User: The target is a DUF3231 family protein from Bacillaceae.

Target sequence: MGDVRPLHALEIAHLYDNLETNVTSKALVMAFSQVTKTKKIRELFIKGEELTYKAIEGYIKKLHNDNLPSPELIDHLVTTSTSSPFSDKLMVFHKMDMFSMRVRNFGNSVAVNGRRDLALMYADFLKDISGFVHYAADIMIENGWMETPPEAADREDLSSK

Starting minibinder: HDLSPASQVVGGLLQAFLNLIEVLIKAVFEVTDPKQKKELFDKIAEGLKLLIENYKKAKIKPDEEQLERIRKNLKELEKQV

Predicted structure:
Amino acid sequence: MGDVRPLHALEIAHLYDNLETNVTSKALVMAFSQVTKTKKIRELFIKGEELTYKAIEGYIKKLHNDNLPSPELIDHLVTTSTSSPFSDKLMVFHKMDMFSMRVRNFGNSVAVNGRRDLALMYADFLKDISGFVHYAADIMIENGWMETPPEAADREDLSSK
Amino acid sequence: HDLSPASQVVGGLLQAFLNLIEVLIKAVFEVTDPKQKKELFDKIAEGLKLLIENYKKAKIKPDEEQLERIRKNLKELEKQV
Repeated sequence: MGDVRPLHALEIAHLYDNLETNVTSKALVMAFSQVTKTKKIRELFIKGEELTYKAIEGYIKKLHNDNLPSPELIDHLVTTSTSSPFSDKLMVFHKMDMFSMRVRNFGNSVAVNGRRDLALMYADFLKDISGFVHYAADIMIENGWMETPPEAADREDLSSK
Repeated sequence: HDLSPASQVVGGLLQAFLNLIEVLIKAVFEVTDPKQKKELFDKIAEGLKLLIENYKKAKIKPDEEQLERIRKNLKELEKQV
């Protein structure tokens, strides 16, 4: 059936927690996109921001459908500076960490969630983030940032003797 | 010197994906609407395919026991869609 029961307290708590995290992440990744000087990495951050906003819209829609309020975006707190104390490498790693935390939060939310429409929403985010990770990994490989294997491969080769 | 931070960050993210996929599969078994069940199955199957490709691209070994468990559960779910 298409009937969806009201959200219970634990589901509401997870929606607000996920929403708060994504609002903060959106503002941060917007700042990263303003300060990176590398076009391909800026495109990555813009894509990350778009996916984060899509998630925010999903959470807000679920809250509003149950007549619950949503917080405002905090994008206005981001400065217009084009200078960054962070390297592109550090910013990309931090964005990947932010997605890692959100994926773990999705799992926790699905585990306590009884509403099927919430499960559909989290599965859609899984597909979106999987695509982002693919693109980010290409950038990290191109920049040599995934070059742990030369050092680890040397150890593995020695052990395989 | 230490292992690359990139490998640790990417490995953590891929592991979180593996955990999420496993939990989603369990939730989908309880879905009764055939259209929603099929839609969820398709998204999870595509997500798992991309995840495996990302493990290979990053040259990171997944938790093989967990992955085998996920594959078995997904095949069982496929019978219901």

Expert: All structures and effects on binding described here are computed predictions, not measurements.

User: What does L13E do to the binder in the first trial?

Expert: Leu13, on the binder's first helix, lies against the target's Met96, Phe99, Ser100 and Val133. With glutamate there the design ranks lower, so the start remains the parent sequence. No reliable pose emerges, probably because burying a charge in this largely hydrophobic patch is costly.

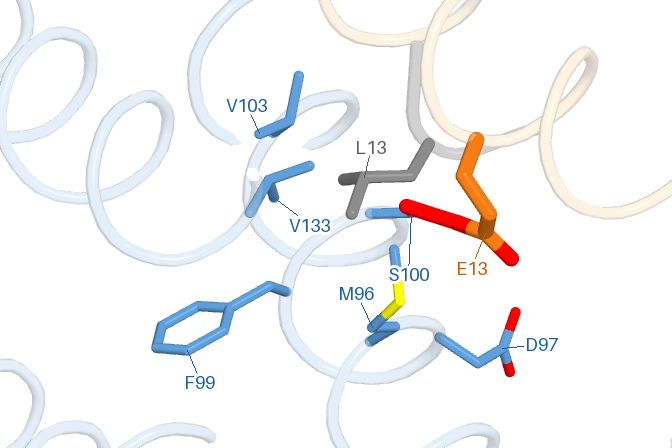
L13E, with the old side chain gray, the new one orange and target residues, including Met96, Phe99 and Val133, blue. These views use one predicted model apiece and draw its polar contacts as dashes; the text counts only contacts that most of the models share.

User: What about L13G/L24V/Q36I?

Expert: Besides Leu13, this changes Leu24, which meets the target's Val110, Ala123 and Leu126, and Gln36 on the second helix, which grazes its Arg116 and Leu120. The modelled interface deteriorates, and the binder cannot be placed with confidence. Shrinking both leucines plausibly removes useful packing, but no substitution is tested alone.

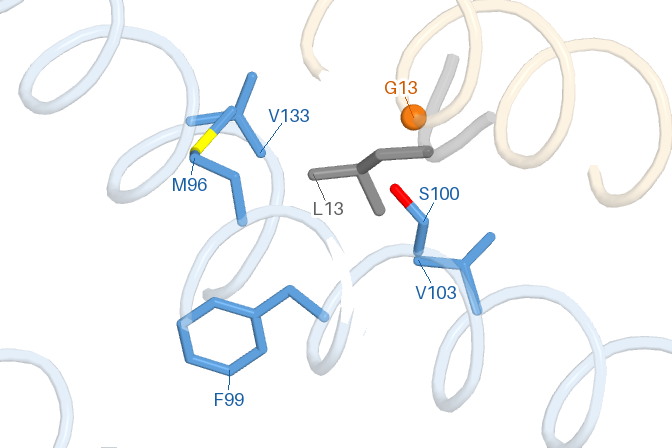
L13G beside the target's Met96, Phe99 and Val133.

User: And L20F?

Expert: Leu20, on the first helix, rests on the target's Val103, Phe106 and Leu126. The variant ranks far higher and becomes the parent sequence. Phe20 keeps those partners and adds Gly107, Val110 and Tyr122. Its ring probably fills a hollow beside the target's glycine that leucine leaves partly empty. The gain comes even though the binder's Asn54 and Lys57 lose their hydrogen bonds to the target's His134.

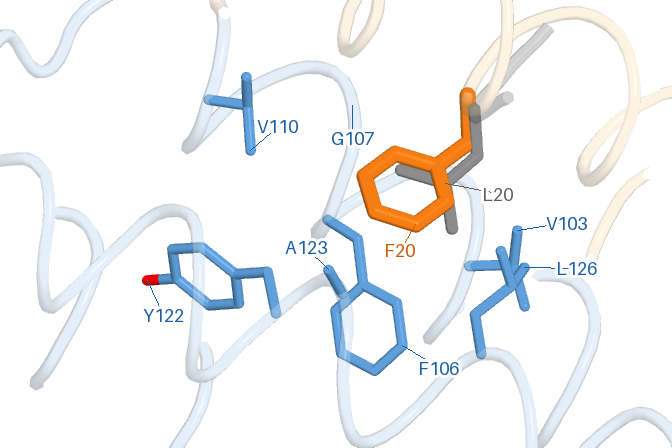
L20F among the target's Phe106, Gly107, Val110 and Tyr122.

User: How does F20S/L24K/N54M fare?

Expert: Phe20 occupies that hollow and Leu24 touches the target's Val110 and Ala123. Asn54, on the second helix, contacts the target's Val133 and hydrogen-bonds to its Ser130 backbone. This trial ranks far lower, and the parent sequence stays. There is no dependable pose to inspect, though losing the ring and putting a charge on a nonpolar surface are both likely liabilities.

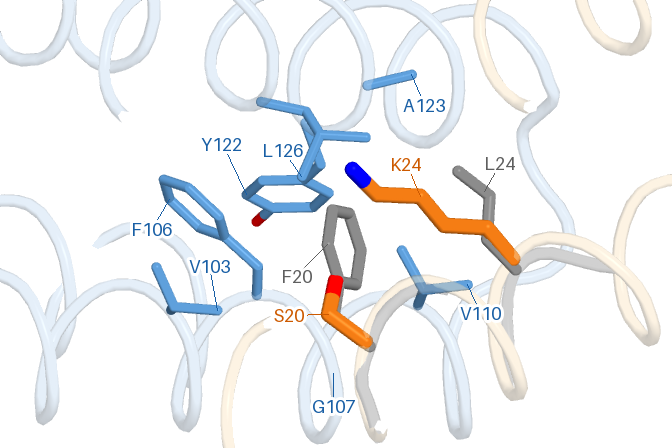
F20S/L24K laid onto the earlier pose, near the target's Phe106, Val110 and Ala123.

User: What happens with K43H?

Expert: Lys43, on the second helix, runs along the target's Leu120 and Ala123 and forms a salt bridge with its Asp124. The substitution ranks lower and is dropped. His43 touches only Ala123; being shorter and mostly uncharged, it seems unable to replace lysine's reach or its pairing with the acid.

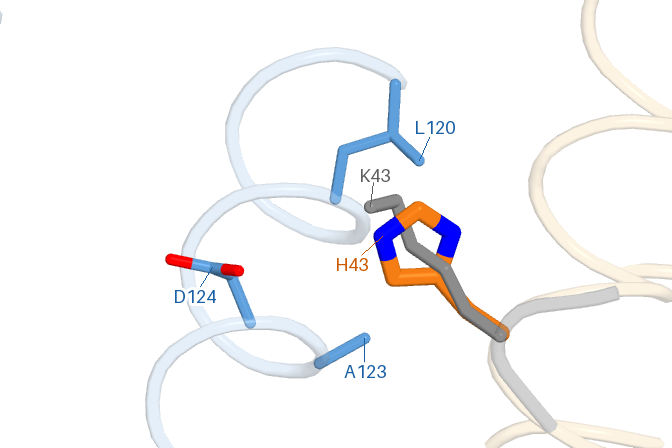
K43H with the target's Leu120, Ala123 and Asp124.

User: And D2Q/F20I/K57R?

Expert: Asp2, in the binder's opening loop, has no steady partner, and Phe20 sits in its hollow. Lys57, on the second helix, contacts the target's His134 and Ala137 and makes a salt bridge with its Asp138. The modelled interface deteriorates sharply, leaving no trustworthy pose. A smaller, branched isoleucine may fill the hollow poorly, although the other substitutions could contribute.

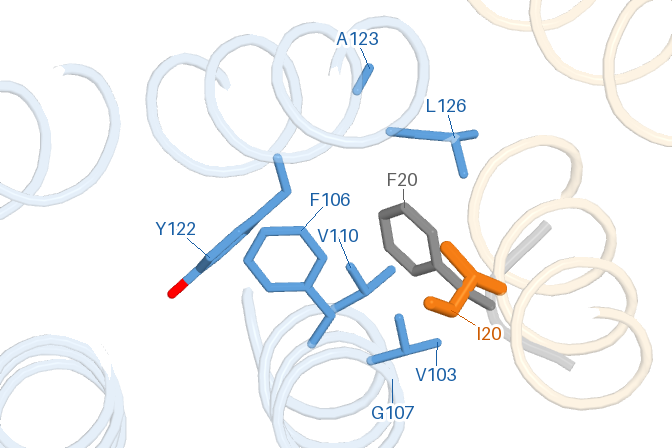
F20I near the target's Val103, Phe106 and Tyr122.

User: What does F20M/L24I/Q36M give?

Expert: Phe20 and Leu24 both lean on the target's Val110, while Gln36 now hydrogen-bonds to its Arg116. The design ranks far lower, and its placement is uncertain. All the new side chains are nonpolar, which suggests that hydrophobicity alone is insufficient: shape, the glutamine's hydrogen bond or both may matter.

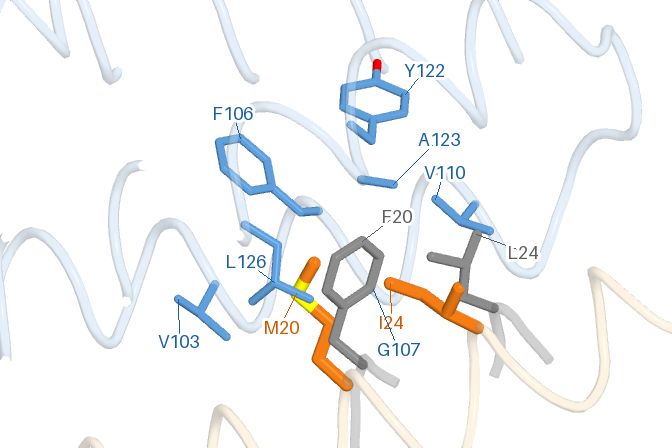
F20M/L24I against the target's Phe106, Val110, Ala123 and Leu126.

User: How about F17L/L40A/K43L?

Expert: Phe17, on the first helix, contacts the target's Val103, Leu126, Ile129 and Ser130. On the second, Leu40 touches the target's Leu120 and Lys43 pairs with its Asp124. The ranking is essentially unchanged, so the parent sequence is retained. Leu17 keeps Val103 and Ile129, Ala40 hardly reaches the target, and Leu43 lies along its Ala123, Asp124 and Lys127 without a salt bridge. The binder's Leu24 also gains the target's Tyr122 and Leu126, so gains and losses may cancel.

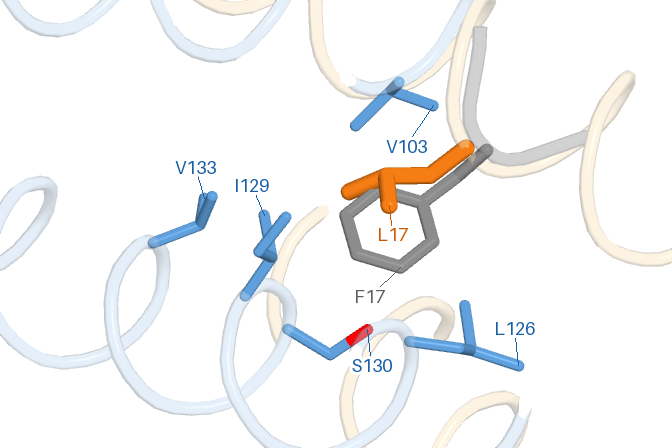
F17L beside the target's Val103, Leu126 and Ile129.

User: What about L3K/K43F/K57R?

Expert: Leu3, in the opening loop, only brushes the target's Thr148, whereas Lys43 and Lys57 pair with its Asp124 and Asp138. This combination ranks far lower and yields no convincing pose. Phenylalanine cannot form a salt bridge and may be awkwardly bulky here, but its effect cannot be separated from the others.

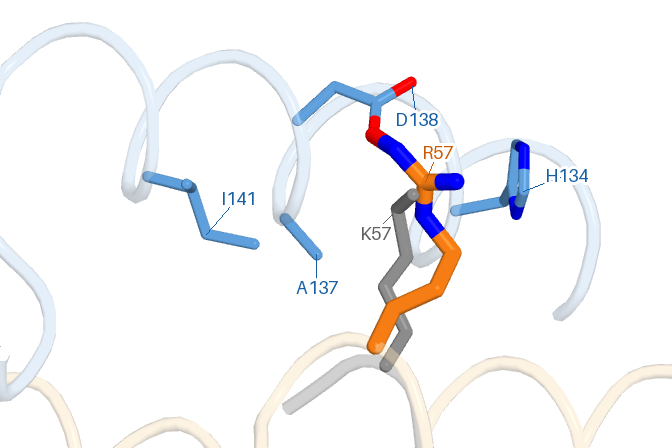
K57R near the target's His134, Ala137 and Asp138.

User: And D2S/F17Y/L50K?

Expert: Asp2 has no lasting contact, Phe17 sits among the target's Val103, Leu126 and Ile129, and Leu50 on the second helix touches its Ser130. The modelled interface deteriorates greatly. Ser2 skims the target's Glu147, and Lys50 still meets Ser130. Tyr17 hydrogen-bonds to Ser130 and the Leu126 backbone but leaves Val103 and Ile129. Satisfying the hydroxyl may pull the ring away from better packing, though Lys50 could also be responsible.

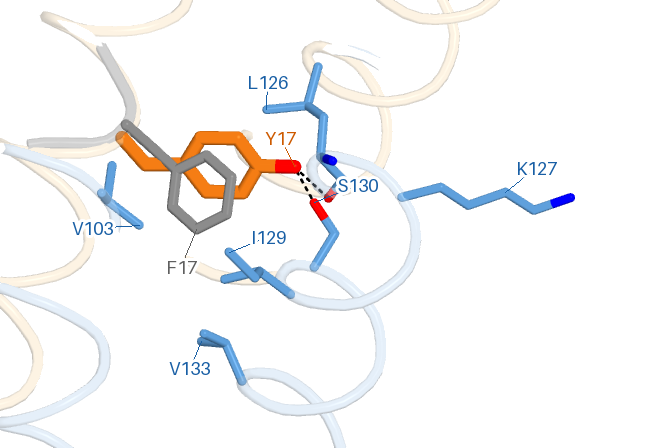
F17Y with the target's Val103, Leu126, Ile129 and Ser130.

User: What does L13H do?

Expert: In this parent sequence, Leu13 is surrounded by the target's Met96, Phe99, Ser100, Val103 and Val133. Histidine ranks far lower, with no well-defined pose. Taken with the glutamate and glycine variants, this suggests that the site needs a nonpolar side chain large enough to fill it.

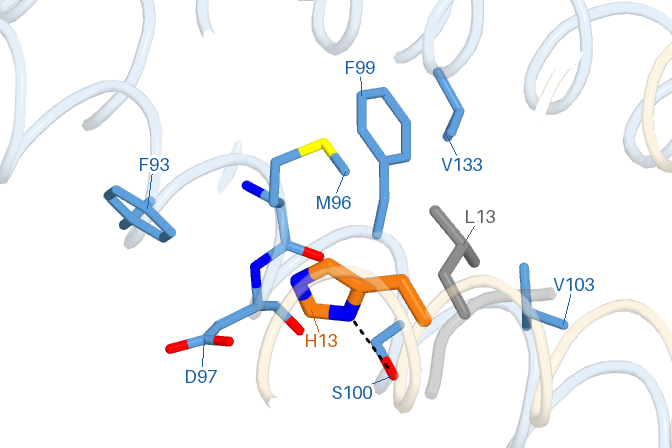
L13H among the target's Met96, Phe99, Ser100 and Val133.

User: How does D2S/A16D/V31M compare?

Expert: Asp2 lacks a stable partner, Ala16 on the first helix touches the target's Val103, and Val31, in the loop after that helix, rests on its Arg116. The modelled interface improves, and all three substitutions enter the parent sequence. Asp16 keeps Val103, hydrogen-bonds to the target's Ser100 and lies against its Arg104, forming a salt bridge. Met31 stays on Arg116, and Ser2 grazes the target's Thr148. Elsewhere, the binder's Val23 gains the target's Gly107, and Asn54 bonds to the target's His134 backbone. Asp16 is a plausible contributor, but this trial does not isolate it.

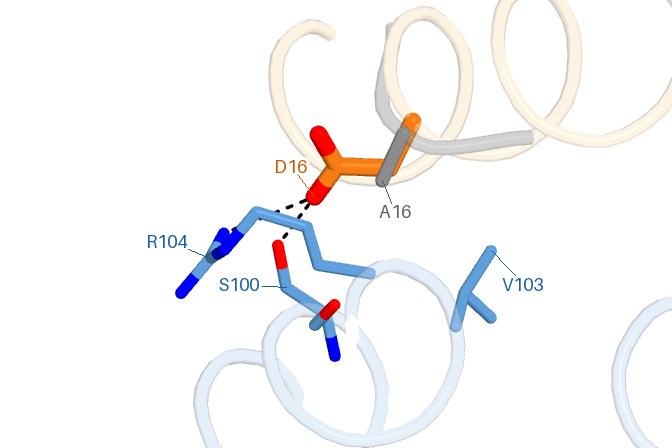
A16D beside the target's Ser100, Val103 and Arg104.

User: What happens with D16G?

Expert: Asp16 engages the target's Ser100, Val103 and Arg104. Removing its side chain makes the design rank far lower. Gly16 retains only a faint contact with Val103, and packing shifts elsewhere on both helices. The lost interactions probably matter, and glycine's flexibility may also destabilize the helix.

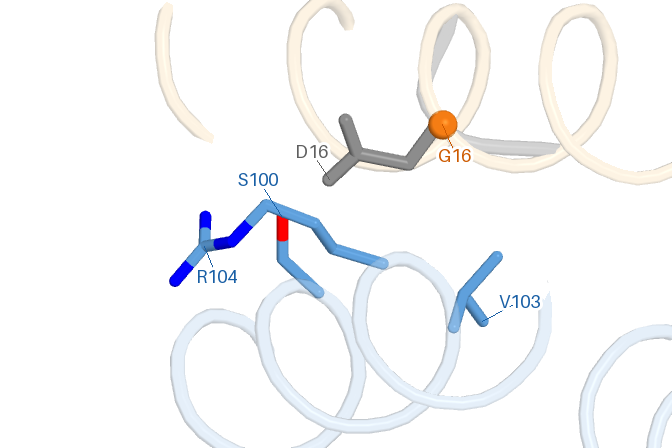
D16G near the target's Ser100, Val103 and Arg104.

User: And D16Y?

Expert: This again replaces the aspartate that bonds to the target's Ser100 and Arg104. The modelled interface deteriorates severely. Tyr16 touches Ser100, Val103 and Arg104 but makes neither polar bond, and the binder's Asn54 loses its bond to the target's His134 backbone. The ring may be too bulky for the binder to settle as before.

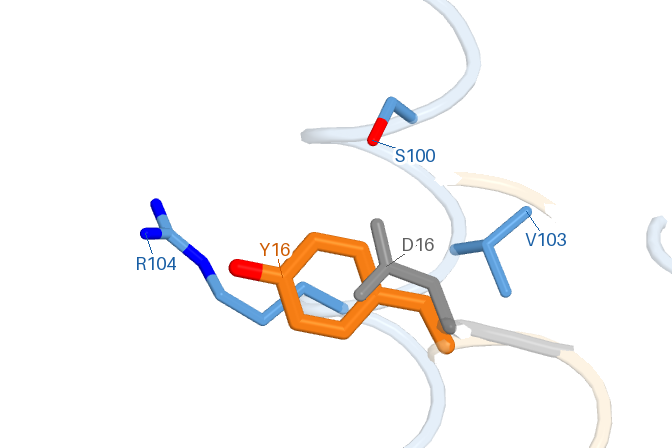
D16Y with the target's Ser100, Val103 and Arg104.

User: What about D16Q?

Expert: The starting point is still Asp16, with its hydrogen bond and salt bridge. Glutamine ranks about level, so aspartate is carried forward. Gln16 lies against the target's Val103 and Arg104 without either bond. The salt bridge therefore appears dispensable, and a moderately sized polar side chain that reaches both residues may be enough.

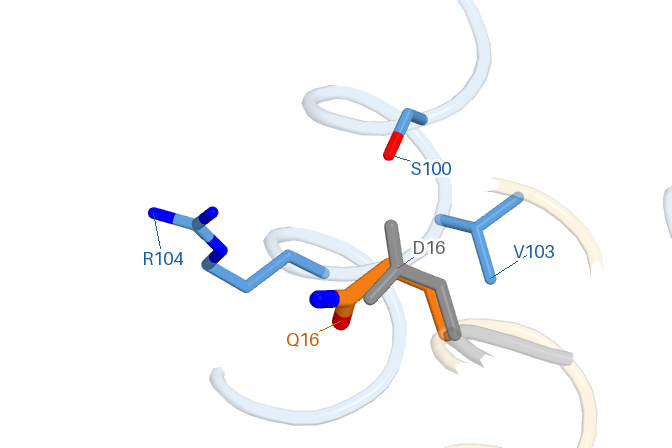
D16Q alongside the target's Ser100, Val103 and Arg104.

User: What does N54H give?

Expert: Asn54 hydrogen-bonds to the target's backbone at Ser130 and His134 and nestles against its Val133 and His134. The variant ranks far lower. His54 bonds to both the backbone and side chain of Ser130 but loses Val133 and the His134 bond. The binder's Leu50 and Lys57 also lose the target's Lys127 and Ala137, respectively, so the larger ring may displace the second helix.

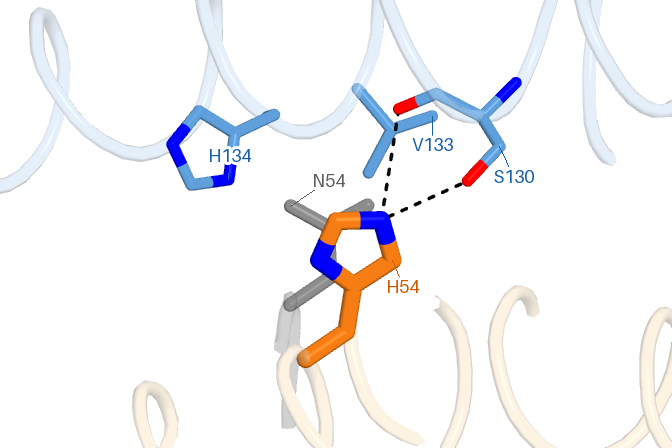
N54H beside the target's Ser130, Val133 and His134.

User: And F17L by itself?

Expert: Phe17 currently contacts the target's Val103, Leu126 and Ile129. With leucine the design ranks higher and becomes the parent sequence. Leu17 keeps Val103 and Ile129, while the binder's Leu13 gains Ile129 and its Ile21 takes up Leu126. A smaller side chain probably lets its neighbours pack more closely. L40A/K43L may have masked this benefit earlier, although that trial had a different parent sequence.

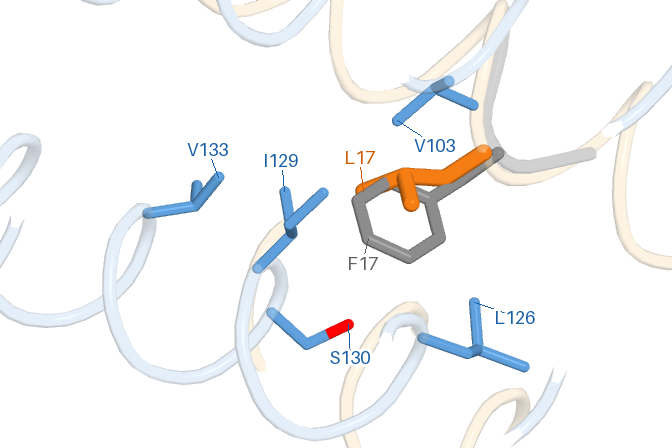
F17L among the target's Val103, Leu126 and Ile129.

User: Which design is best overall, and what does this target want from a binder?

Expert: The best carries D2S/A16D/F17L/L20F/V31M. It ranks far higher than the start, and its interface is predicted with confidence.

Final sequence: HSLSPASQVVGGLLQDLLNFIEVLIKAVFEMTDPKQKKELFDKIAEGLKLLIENYKKAKIKPDEEQLERIRKNLKELEKQV

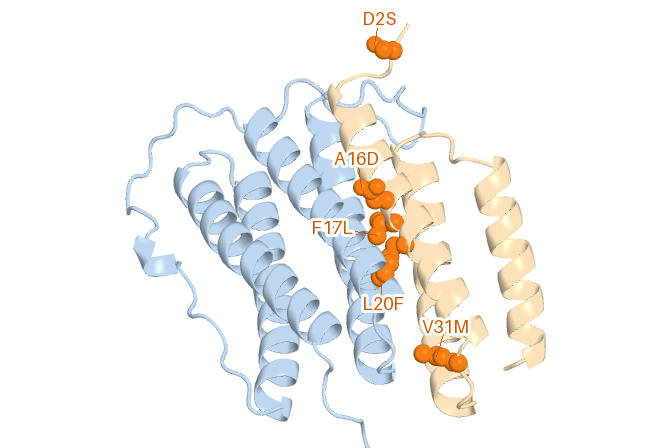
The final complex, with the target pale blue, the binder pale orange and side chains that differ from the start as orange spheres.

The predictions favor a closely fitted hydrophobic face on the binder's first helix. Position 20 prefers phenylalanine, in the hollow lined by the target's Val103, Phe106, Gly107, Tyr122 and Leu126. Position 13 suits leucine against the target's Met96, Phe99 and Val133, and position 17 does better with leucine than with phenylalanine. Beside this face, position 16 favors a medium-sized polar residue, aspartate or glutamine, against the target's Val103 and Arg104.

On the second helix, the predictions favor a compact Asn54 bonded to the target's backbone, and lysine over histidine at position 43, opposite the target's Asp124. The binder's Lys57 pairs with the target's Asp138, though its contribution is never isolated.

The changes predicted to weaken binding, and so to avoid, are charged or polar residues at 13, glycine or tyrosine at 16, and histidine at 43 or 54. Serine, isoleucine or methionine at 20 and tyrosine at 17 also look unfavorable, but that evidence comes only from combined substitutions.